Target, a gluconokinase from Hyphomicrobiales: MSKEAALTRRPEFVPGFVPDFVLVMGVCGVGKSTVGRAIAERSGGSFIEADEFHPEANIRLMSAGQPLSDADRWPWLGAIAEGASEALKRDGAPVIIACSALKQSYRDFLREKLGSIAILHLTGPRDLILQRMTGRSHFMPPELLDSQLAALEELAPAEKGITMTIDQDPAKLVEWTCALLGMPDAEVESRKGETA

Starting binder, a nanobody (VHH) of 115 residues: EVQLVESGGGLVQTGDSLRLSCAASGSWQTASFTAWFRQAPGKQRELVARVWIDMAMQYADFAKVRFTISRDTAKQTVYLQMSSLRPEDTAVYYCAVHGWKAVYWGQGTQVTVSS

The predicted pose of the binder on its target:
Amino acid sequence: MSKEAALTRRPEFVPGFVPDFVLVMGVCGVGKSTVGRAIAERSGGSFIEADEFHPEANIRLMSAGQPLSDADRWPWLGAIAEGASEALKRDGAPVIIACSALKQSYRDFLREKLGSIAILHLTGPRDLILQRMTGRSHFMPPELLDSQLAALEELAPAEKGITMTIDQDPAKLVEWTCALLGMPDAEVESRKGETA
Amino acid sequence: EVQLVESGGGLVQTGDSLRLSCAASGSWQTASFTAWFRQAPGKQRELVARVWIDMAMQYADFAKVRFTISRDTAKQTVYLQMSSLRPEDTAVYYCAVHGWKAVYWGQGTQVTVSS
Repeated sequence: MSKEAALTRRPEFVPGFVPDFVLVMGVCGVGKSTVGRAIAERSGGSFIEADEFHPEANIRLMSAGQPLSDADRWPWLGAIAEGASEALKRDGAPVIIACSALKQSYRDFLREKLGSIAILHLTGPRDLILQRMTGRSHFMPPELLDSQLAALEELAPAEKGITMTIDQDPAKLVEWTCALLGMPDAEVESRKGETA
Repeated sequence: EVQLVESGGGLVQTGDSLRLSCAASGSWQTASFTAWFRQAPGKQRELVARVWIDMAMQYADFAKVRFTISRDTAKQTVYLQMSSLRPEDTAVYYCAVHGWKAVYWGQGTQVTVSS
């Protein structure tokens, strides 16, 4: 999808600044799940791990270091959207989704299914990401990182997302990300309700 | 890289108005948003107002009536017009810009509202 095509899309203005859904995206190894869980904890929201929604065939391909095709991803993205909608109904907002979502078309698909979503792109130097991957499960071998970096489509400005480097203090990353996403601190929101 | 300089803060009385300014260097025109945040002592940084590249605006509930964000693209400046100030508005106010690949923050300008 061209950059110009993305810029001509006009998202509908919605009152309020905290969407029901937050997508934490990025290549393997950037810590999407760790950061996503921390955001959910601070905001009083719930967390969806997109990798839990892969069909078995996708899991085998990824474990063998093979990239997924678009055809492999559409049913997976649909299942994520359904699961996130169920989590919203069950647990309320926000629902934090950790998903690679490397192409704009994947992010557009999720937005179409879920409505307004806030997008956080976690990025970092290749060597730092690679270093992190060696300390984890081997579902994501190093060759997959290079394939994902090559497939990555950076956030277009019209997507209204936020890009944050992982090359910083993790506690500050989560704190500033919550502020930038407009996520109220669950403790502060409780106090505001008490004084109103 | 984008460099941000806030100005316009100071000590004022309850009920006063202030206009904060944030001047940006570097490429502003492709920024996905420009925004004002504030941080009171012992509290976390919170959104006051944000303007997206498509000119959509977001305001915190406390700011919706009393504060107005605006931008002057020719001057690469964003403003926060604050009216009917109250002691609880006392905070350091920060400008933020989402540049090409990162969010940049200014150094902050202190606003103190006395009763």

The site includes a target strand carrying I162, T163 and M164, the preceding loop at K160 and G161, and a helix carrying A179 and L180. In the starting design, binder H98 hydrogen-bonds to the backbone of target G161 and T163, and binder D54 forms a salt bridge with target K160. Binder F33, F37, V103 and W105 gather around target L180, while binder Q44 reaches target R42 and D185.

All structures and binding outcomes described here are computed predictions, not measurements. Residues are numbered sequentially along each chain, without an antibody numbering scheme. Substitutions always refer to the binder, and each candidate is built on and compared with the current lead, initially the starting design.

## Candidate 1

T30->V/S32->F/R50->F is predicted to strengthen binding and becomes the current lead. In CDR1, S32 only grazes target P157 and G161, whereas F32 lies against target L155, A156 and P157. V30 makes no lasting contact. In CDR2, position 50 trades a hydrogen bond to the backbone of target L180 for packing against target F13.

The pose also shifts. Binder F37 gains target W176 and binder W52 gains target F13, although binder H98 loses its bond to target G161 and binder R45 approaches the like-charged target K172. Covering nonpolar surface with aromatic rings plausibly outweighs these costs, but no single substitution can be credited.

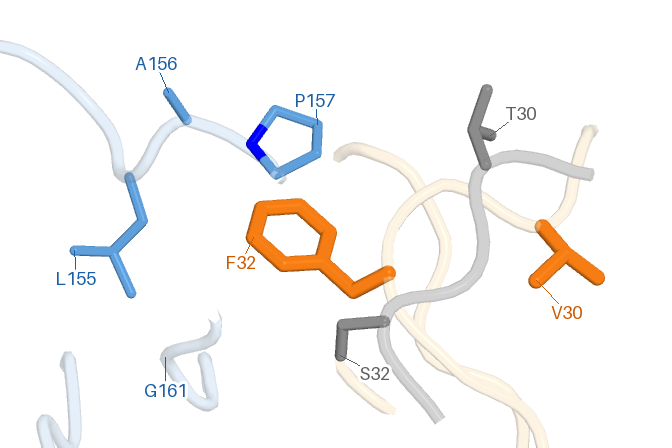
S32->F and T30->V near target L155, A156, P157 and G161, with old side chains in gray, new ones in orange and target residues in blue. Only one of the repeated predictions is pictured each time, with dashes for its possible hydrogen bonds; the text counts only contacts that most of the models share.

## Candidate 2

With W52->F/A102->K/V103->T, the nanobody is far less likely to bind, by the model, and cannot be placed reliably. In the current lead, W52 spans target F13 and K160, while CDR3 residues A102 and V103 lie along target T163 and M164. A smaller ring may cover less surface, and charged or polar side chains may suit the strand poorly. The candidate is dropped.

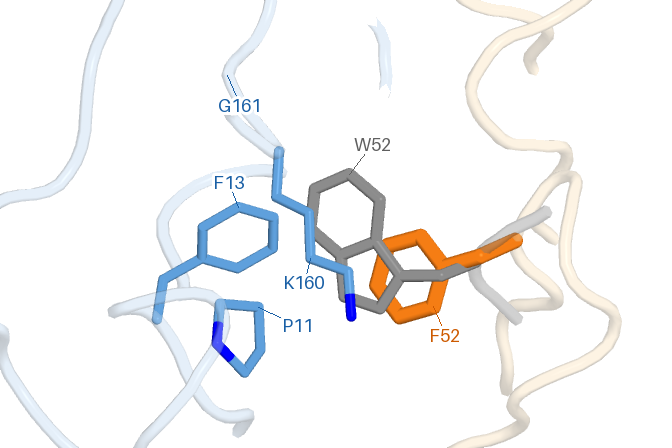
W52->F laid onto the earlier design's pose, with target P11, F13, K160 and G161.

## Candidate 3

F50->M/K101->P sharply reduces predicted binding and is not kept. No dependable pose emerges. Methionine replaces the flat ring that meets target F13 with a flexible chain. K101 scarcely reaches target T123 and T163, but proline could restrict the CDR3 backbone close to where it pairs with the target strand. Either change might be responsible.

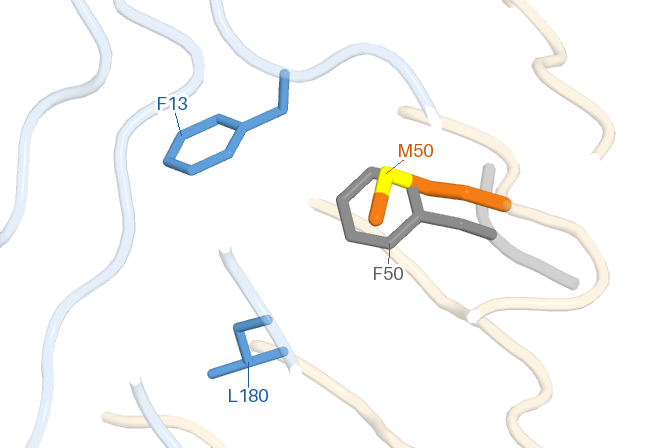
F50->M with target F13 and L180.

## Candidate 4

For F32->A/Q58->D, predicted binding is greatly reduced, and the current lead stands. The model settles on no clear arrangement. Alanine removes the ring that covers target L155, A156 and P157. In CDR2, Q58 only skims target P11, F13, V14 and P15, so aspartate would bring a charge beside a nonpolar loop with no evident partner for it.

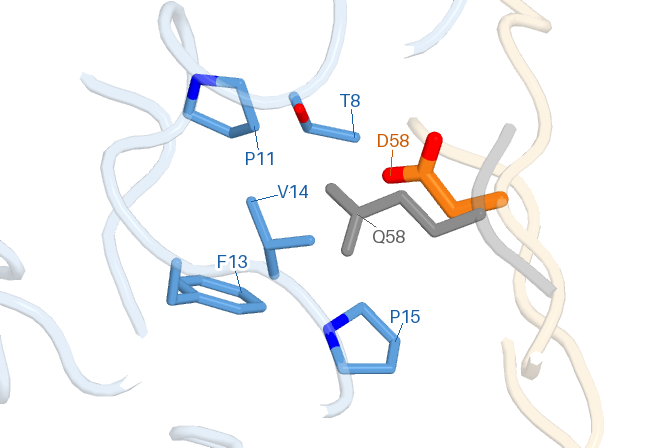
Q58->D laid onto the earlier design's pose, with target T8, P11, F13, V14 and P15.

## Candidate 5

F33->Y/F50->H is predicted to weaken binding severely and is set aside. Binder F33 and F50 rest on target L180 and F13, respectively. Both replacements keep a ring but add polar atoms, which may be costly to bury against hydrocarbon. Because the resulting pose is uncertain, this remains an inference from the current lead's contacts.

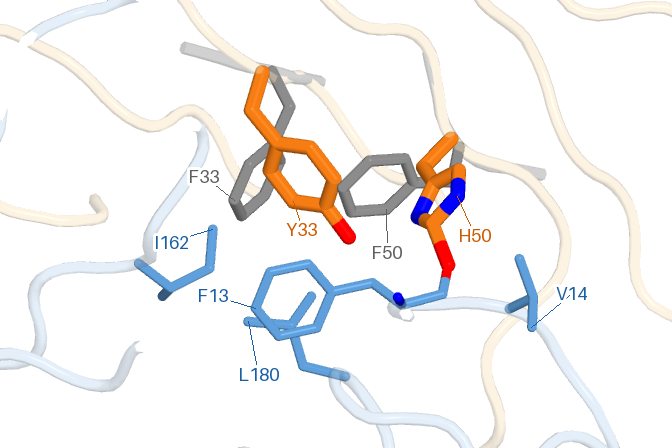
F50->H and F33->Y with target F13, V14, I162 and L180.

## Candidate 6

A31->G/Q58->N/W100->S makes the nanobody more likely to bind, by the model, and all three substitutions are carried forward. G31 brushes target P157 as alanine did, and N58 stays at the fringe of target V14, P15 and F17. In CDR3, S100 gives up the tryptophan's packing on target P157.

Elsewhere, binder A96 now meets target W176, and binder R45 is no longer close to target K172. Relief of that repulsion may help, but the contacts of the substituted residues do not themselves explain the gain.

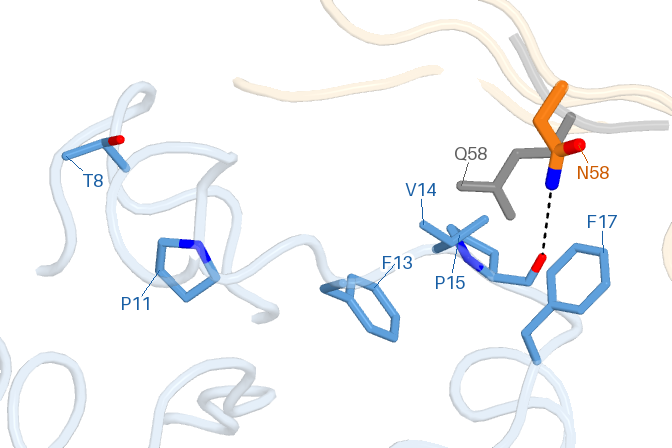
Q58->N with target T8, P11, F13, V14, P15 and F17.

## Candidate 7

Predicted binding falls steeply with F33->Y/V103->P, which is discarded. In the current lead, V103 forms a backbone-to-backbone hydrogen bond with target T163 and contacts target M164 and L180. Proline lacks an amide hydrogen and fits poorly in strands, so it could disrupt this pairing. Y33 again introduces a hydroxyl near target L180. The model finds no reliable pose, and the two effects cannot be separated.

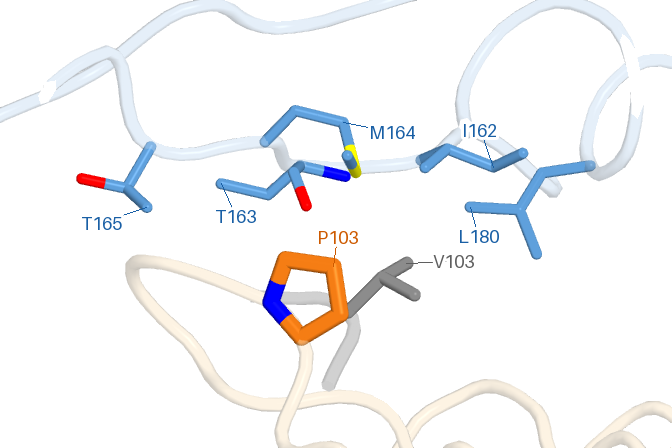
V103->P with target I162, T163, M164, T165 and L180.

## Candidate 8

G31->D/F50->Y is predicted to weaken binding, so the current lead is retained. D31 loses the glancing contact with target P157. Y50 keeps the phenylalanine's contact with target P15 and adds target V14, and binder F33 gains target I162. However, binder A96 parts from target W176 and binder V103 from target L180. Looser packing on the helix may outweigh the additions, though which substitution causes it is unclear.

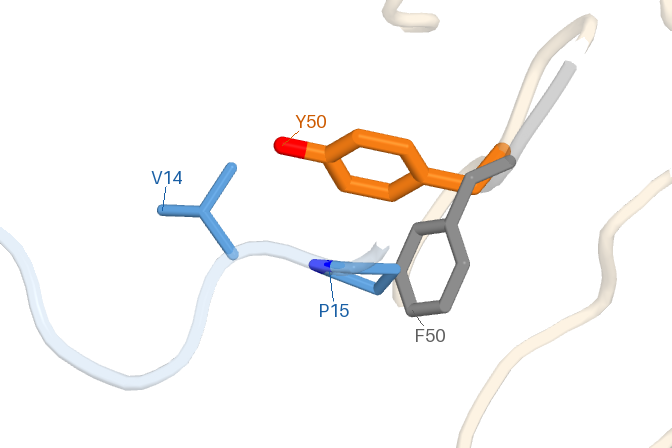
F50->Y with target V14 and P15.

## Candidate 9

With N58->Y/A96->L, predicted binding is improved, and this candidate becomes the current lead. Y58 lies against target V14 and P15, which asparagine only brushed. At the base of CDR3, L96 keeps the contact with target W176 and extends to target L180, while binder V103 leaves that leucine. Both larger side chains appear to fill space beside nonpolar surface.

The framework also engages target D185, through a hydrogen bond from binder Q39 and both a salt bridge and a backbone hydrogen bond from binder R45. These polar contacts may contribute as well.

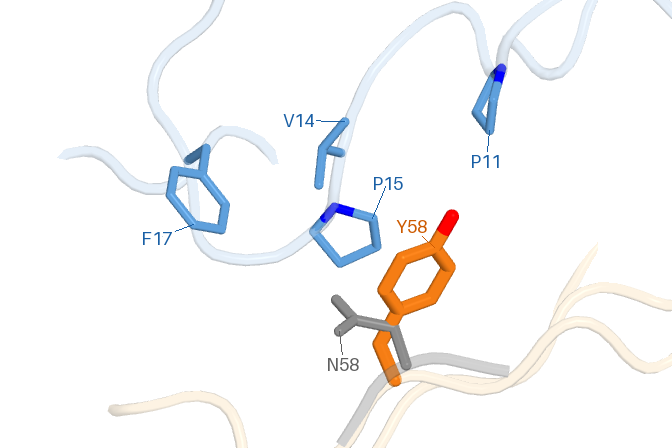
N58->Y with target P11, V14, P15 and F17.

## Candidate 10

F50->Y/L96->Y/H98->I leaves the nanobody much less likely to bind, by the model, and is not adopted. Its placement is unresolved. In the current lead, H98 rests on target I162 and T163 and hydrogen-bonds to T163, a bonding role that an isoleucine side chain cannot fill. The tyrosines add hydroxyls and bulk where F50 meets target F13, P15 and L180 and where L96 meets target W176 and L180.

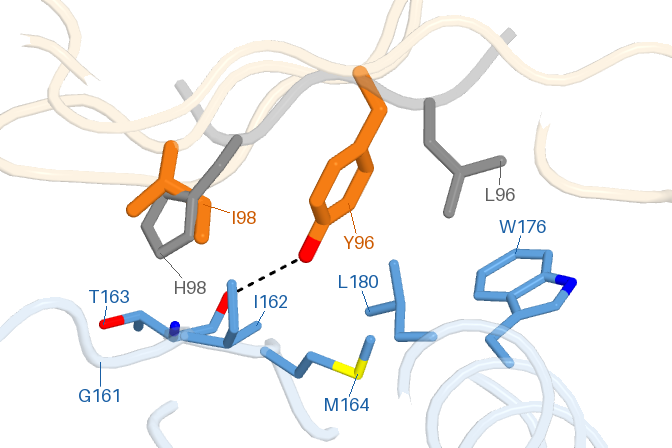
H98->I and L96->Y with target G161, I162, T163, M164, W176 and L180.

## Candidate 11

A large loss of predicted binding follows W52->F/Y58->F/L96->A, and the current lead is unchanged. All three side chains shrink, potentially loosening contact with target F13 and K160, with V14 and P15, and with W176 and L180, respectively. Earlier leads accommodate A96, so its return alone is unlikely to explain why no credible pose is found.

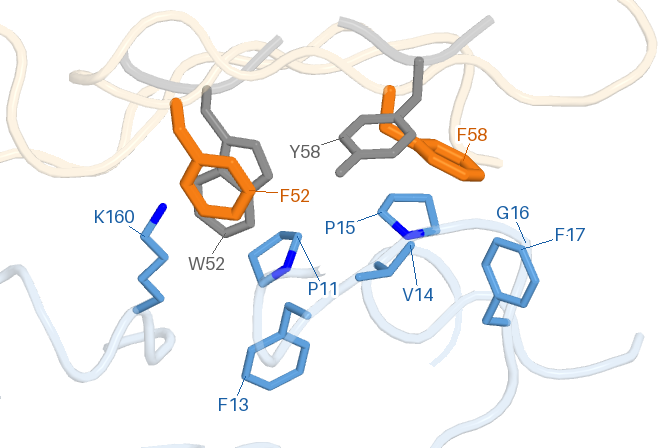
Y58->F and W52->F with target P11, F13, V14, P15, G16, F17 and K160.

## Candidate 12

W52->Y/H98->S/V103->M is predicted to weaken binding substantially and is not carried forward. Y52 still meets target F13 and K160. S98 keeps a hydrogen bond to the backbone of target T163 but loses the histidine's other bond to that residue and its packing on target I162 and T163. M103 reaches target M164, Q168 and W176, and its backbone bonding moves from target T163 to T165.

The pose shifts, giving binder F33, L47 and K101 new contacts with target I162, L180 and E154, respectively. Meanwhile, binder F37 loses target A179, binder Q39 loses target D185, and binder Q44 loses target P184. The new contacts apparently do not compensate for the altered strand pairing and weaker framework support.

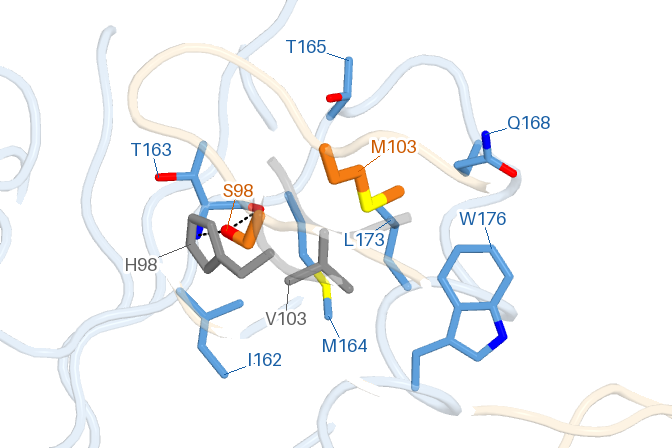
V103->M and H98->S with target I162, T163, M164, T165, Q168, L173 and W176.

## Candidate 13

Under F32->S/F33->L/L96->Y, predicted binding is strongly reduced, and the candidate is dropped. Serine removes the ring lying on target L155, A156 and P157. The other two substitutions reshape the packing around target L180, with a smaller side chain at 33 and a larger one at 96. The pose is too uncertain to show which matters most.

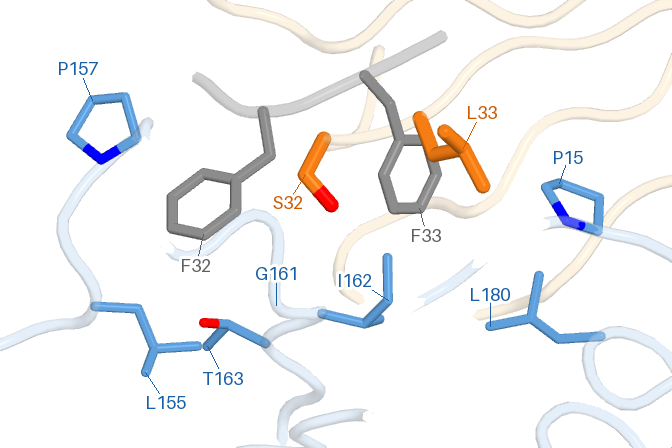
F32->S and F33->L with target P15, L155, P157, G161, I162, T163 and L180.

## Candidate 14

The model rates D54->Q/L96->F as far less likely to bind, so neither substitution is kept. No well-defined complex results. Neutral glutamine cannot preserve the salt bridge from CDR2 to target K160. Phenylalanine remains hydrophobic, but its rigid ring may fit less well than leucine against target W176 and L180.

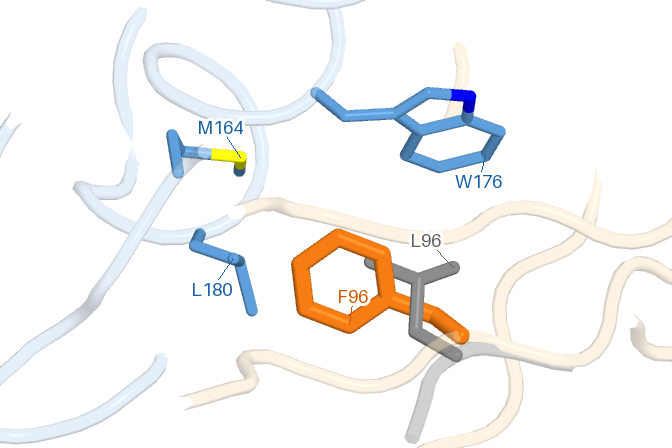
L96->F laid onto the earlier design's pose, with target M164, W176 and L180.

## Candidate 15

Y58->K/V103->E greatly reduces predicted binding and leaves the current lead in place. Both substitutions put charges where uncharged side chains meet nonpolar residues: target V14 and P15 for position 58, and target M164 for position 103. The cost of stripping water from these charges could explain why the model cannot dock this candidate convincingly.

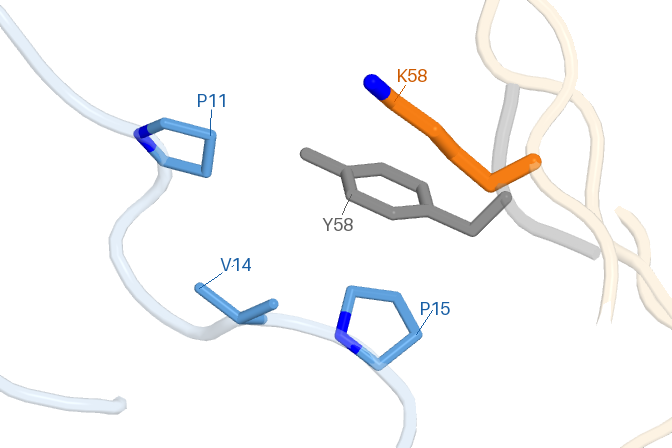
Y58->K laid onto the earlier design's pose, with target P11, V14 and P15.

## Candidate 16

W52->Y/L96->A/H98->R is predicted to weaken binding markedly and is set aside, with no trustworthy pose. Smaller residues at 52 and 96 offer less surface to target F13 and K160 and to target W176 and L180. Arginine can donate hydrogen bonds, but it may be too long to reproduce the histidine's fit against target I162 and T163.

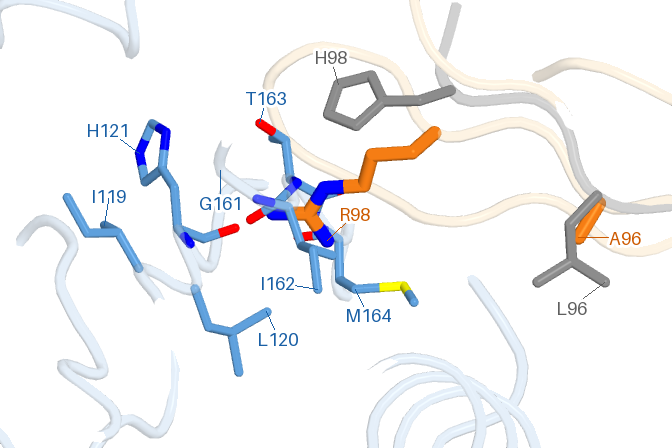
H98->R and L96->A laid onto the earlier design's pose, with target I119, L120, H121, G161, I162, T163 and M164.

## Resulting design

Candidate 9 is the best design overall. It carries T30->V/A31->G/S32->F/R50->F/Q58->Y/A96->L/W100->S relative to the start. By the model, it is far more likely to bind than the starting design, and its interface is predicted with confidence.

Final sequence: EVQLVESGGGLVQTGDSLRLSCAASGSWQVGFFTAWFRQAPGKQRELVAFVWIDMAMYYADFAKVRFTISRDTAKQTVYLQMSSLRPEDTAVYYCLVHGSKAVYWGQGTQVTVSS

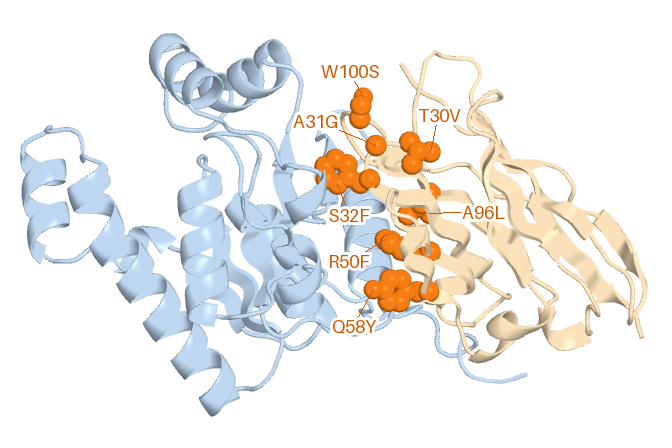
The whole final complex, with the target in pale blue, the binder in pale orange and side chains that differ from the start as orange spheres.

The predictions favor broad nonpolar coverage of this target. Binder F33, F37, Y94, L96 and W105 cover the helix bearing target W176 and L180. Binder F50, W52 and Y58 present rings to the target loop from F13 to P15, and binder F32 covers target L155 to P157.

They also favor keeping the polar anchors. Binder H98 and the backbone of V103 bond to target T163, and acidic binder D54 pairs with target K160. In the framework, binder Q39, Q44 and R45 engage target D185, with R45 also bridging to target E175. Binder positions 30, 31 and 100 need no large contacting side chain.

The predictions disfavor smaller residues at binder positions 32 and 52, polar rings in place of F33 or F50, aromatic bulk at 96, charge at 58 or 103, proline in the CDR3 segment beside the target strand, and replacement of H98. Because every candidate combines substitutions, these preferences are inferred from groups of changes, and none is established for a single position.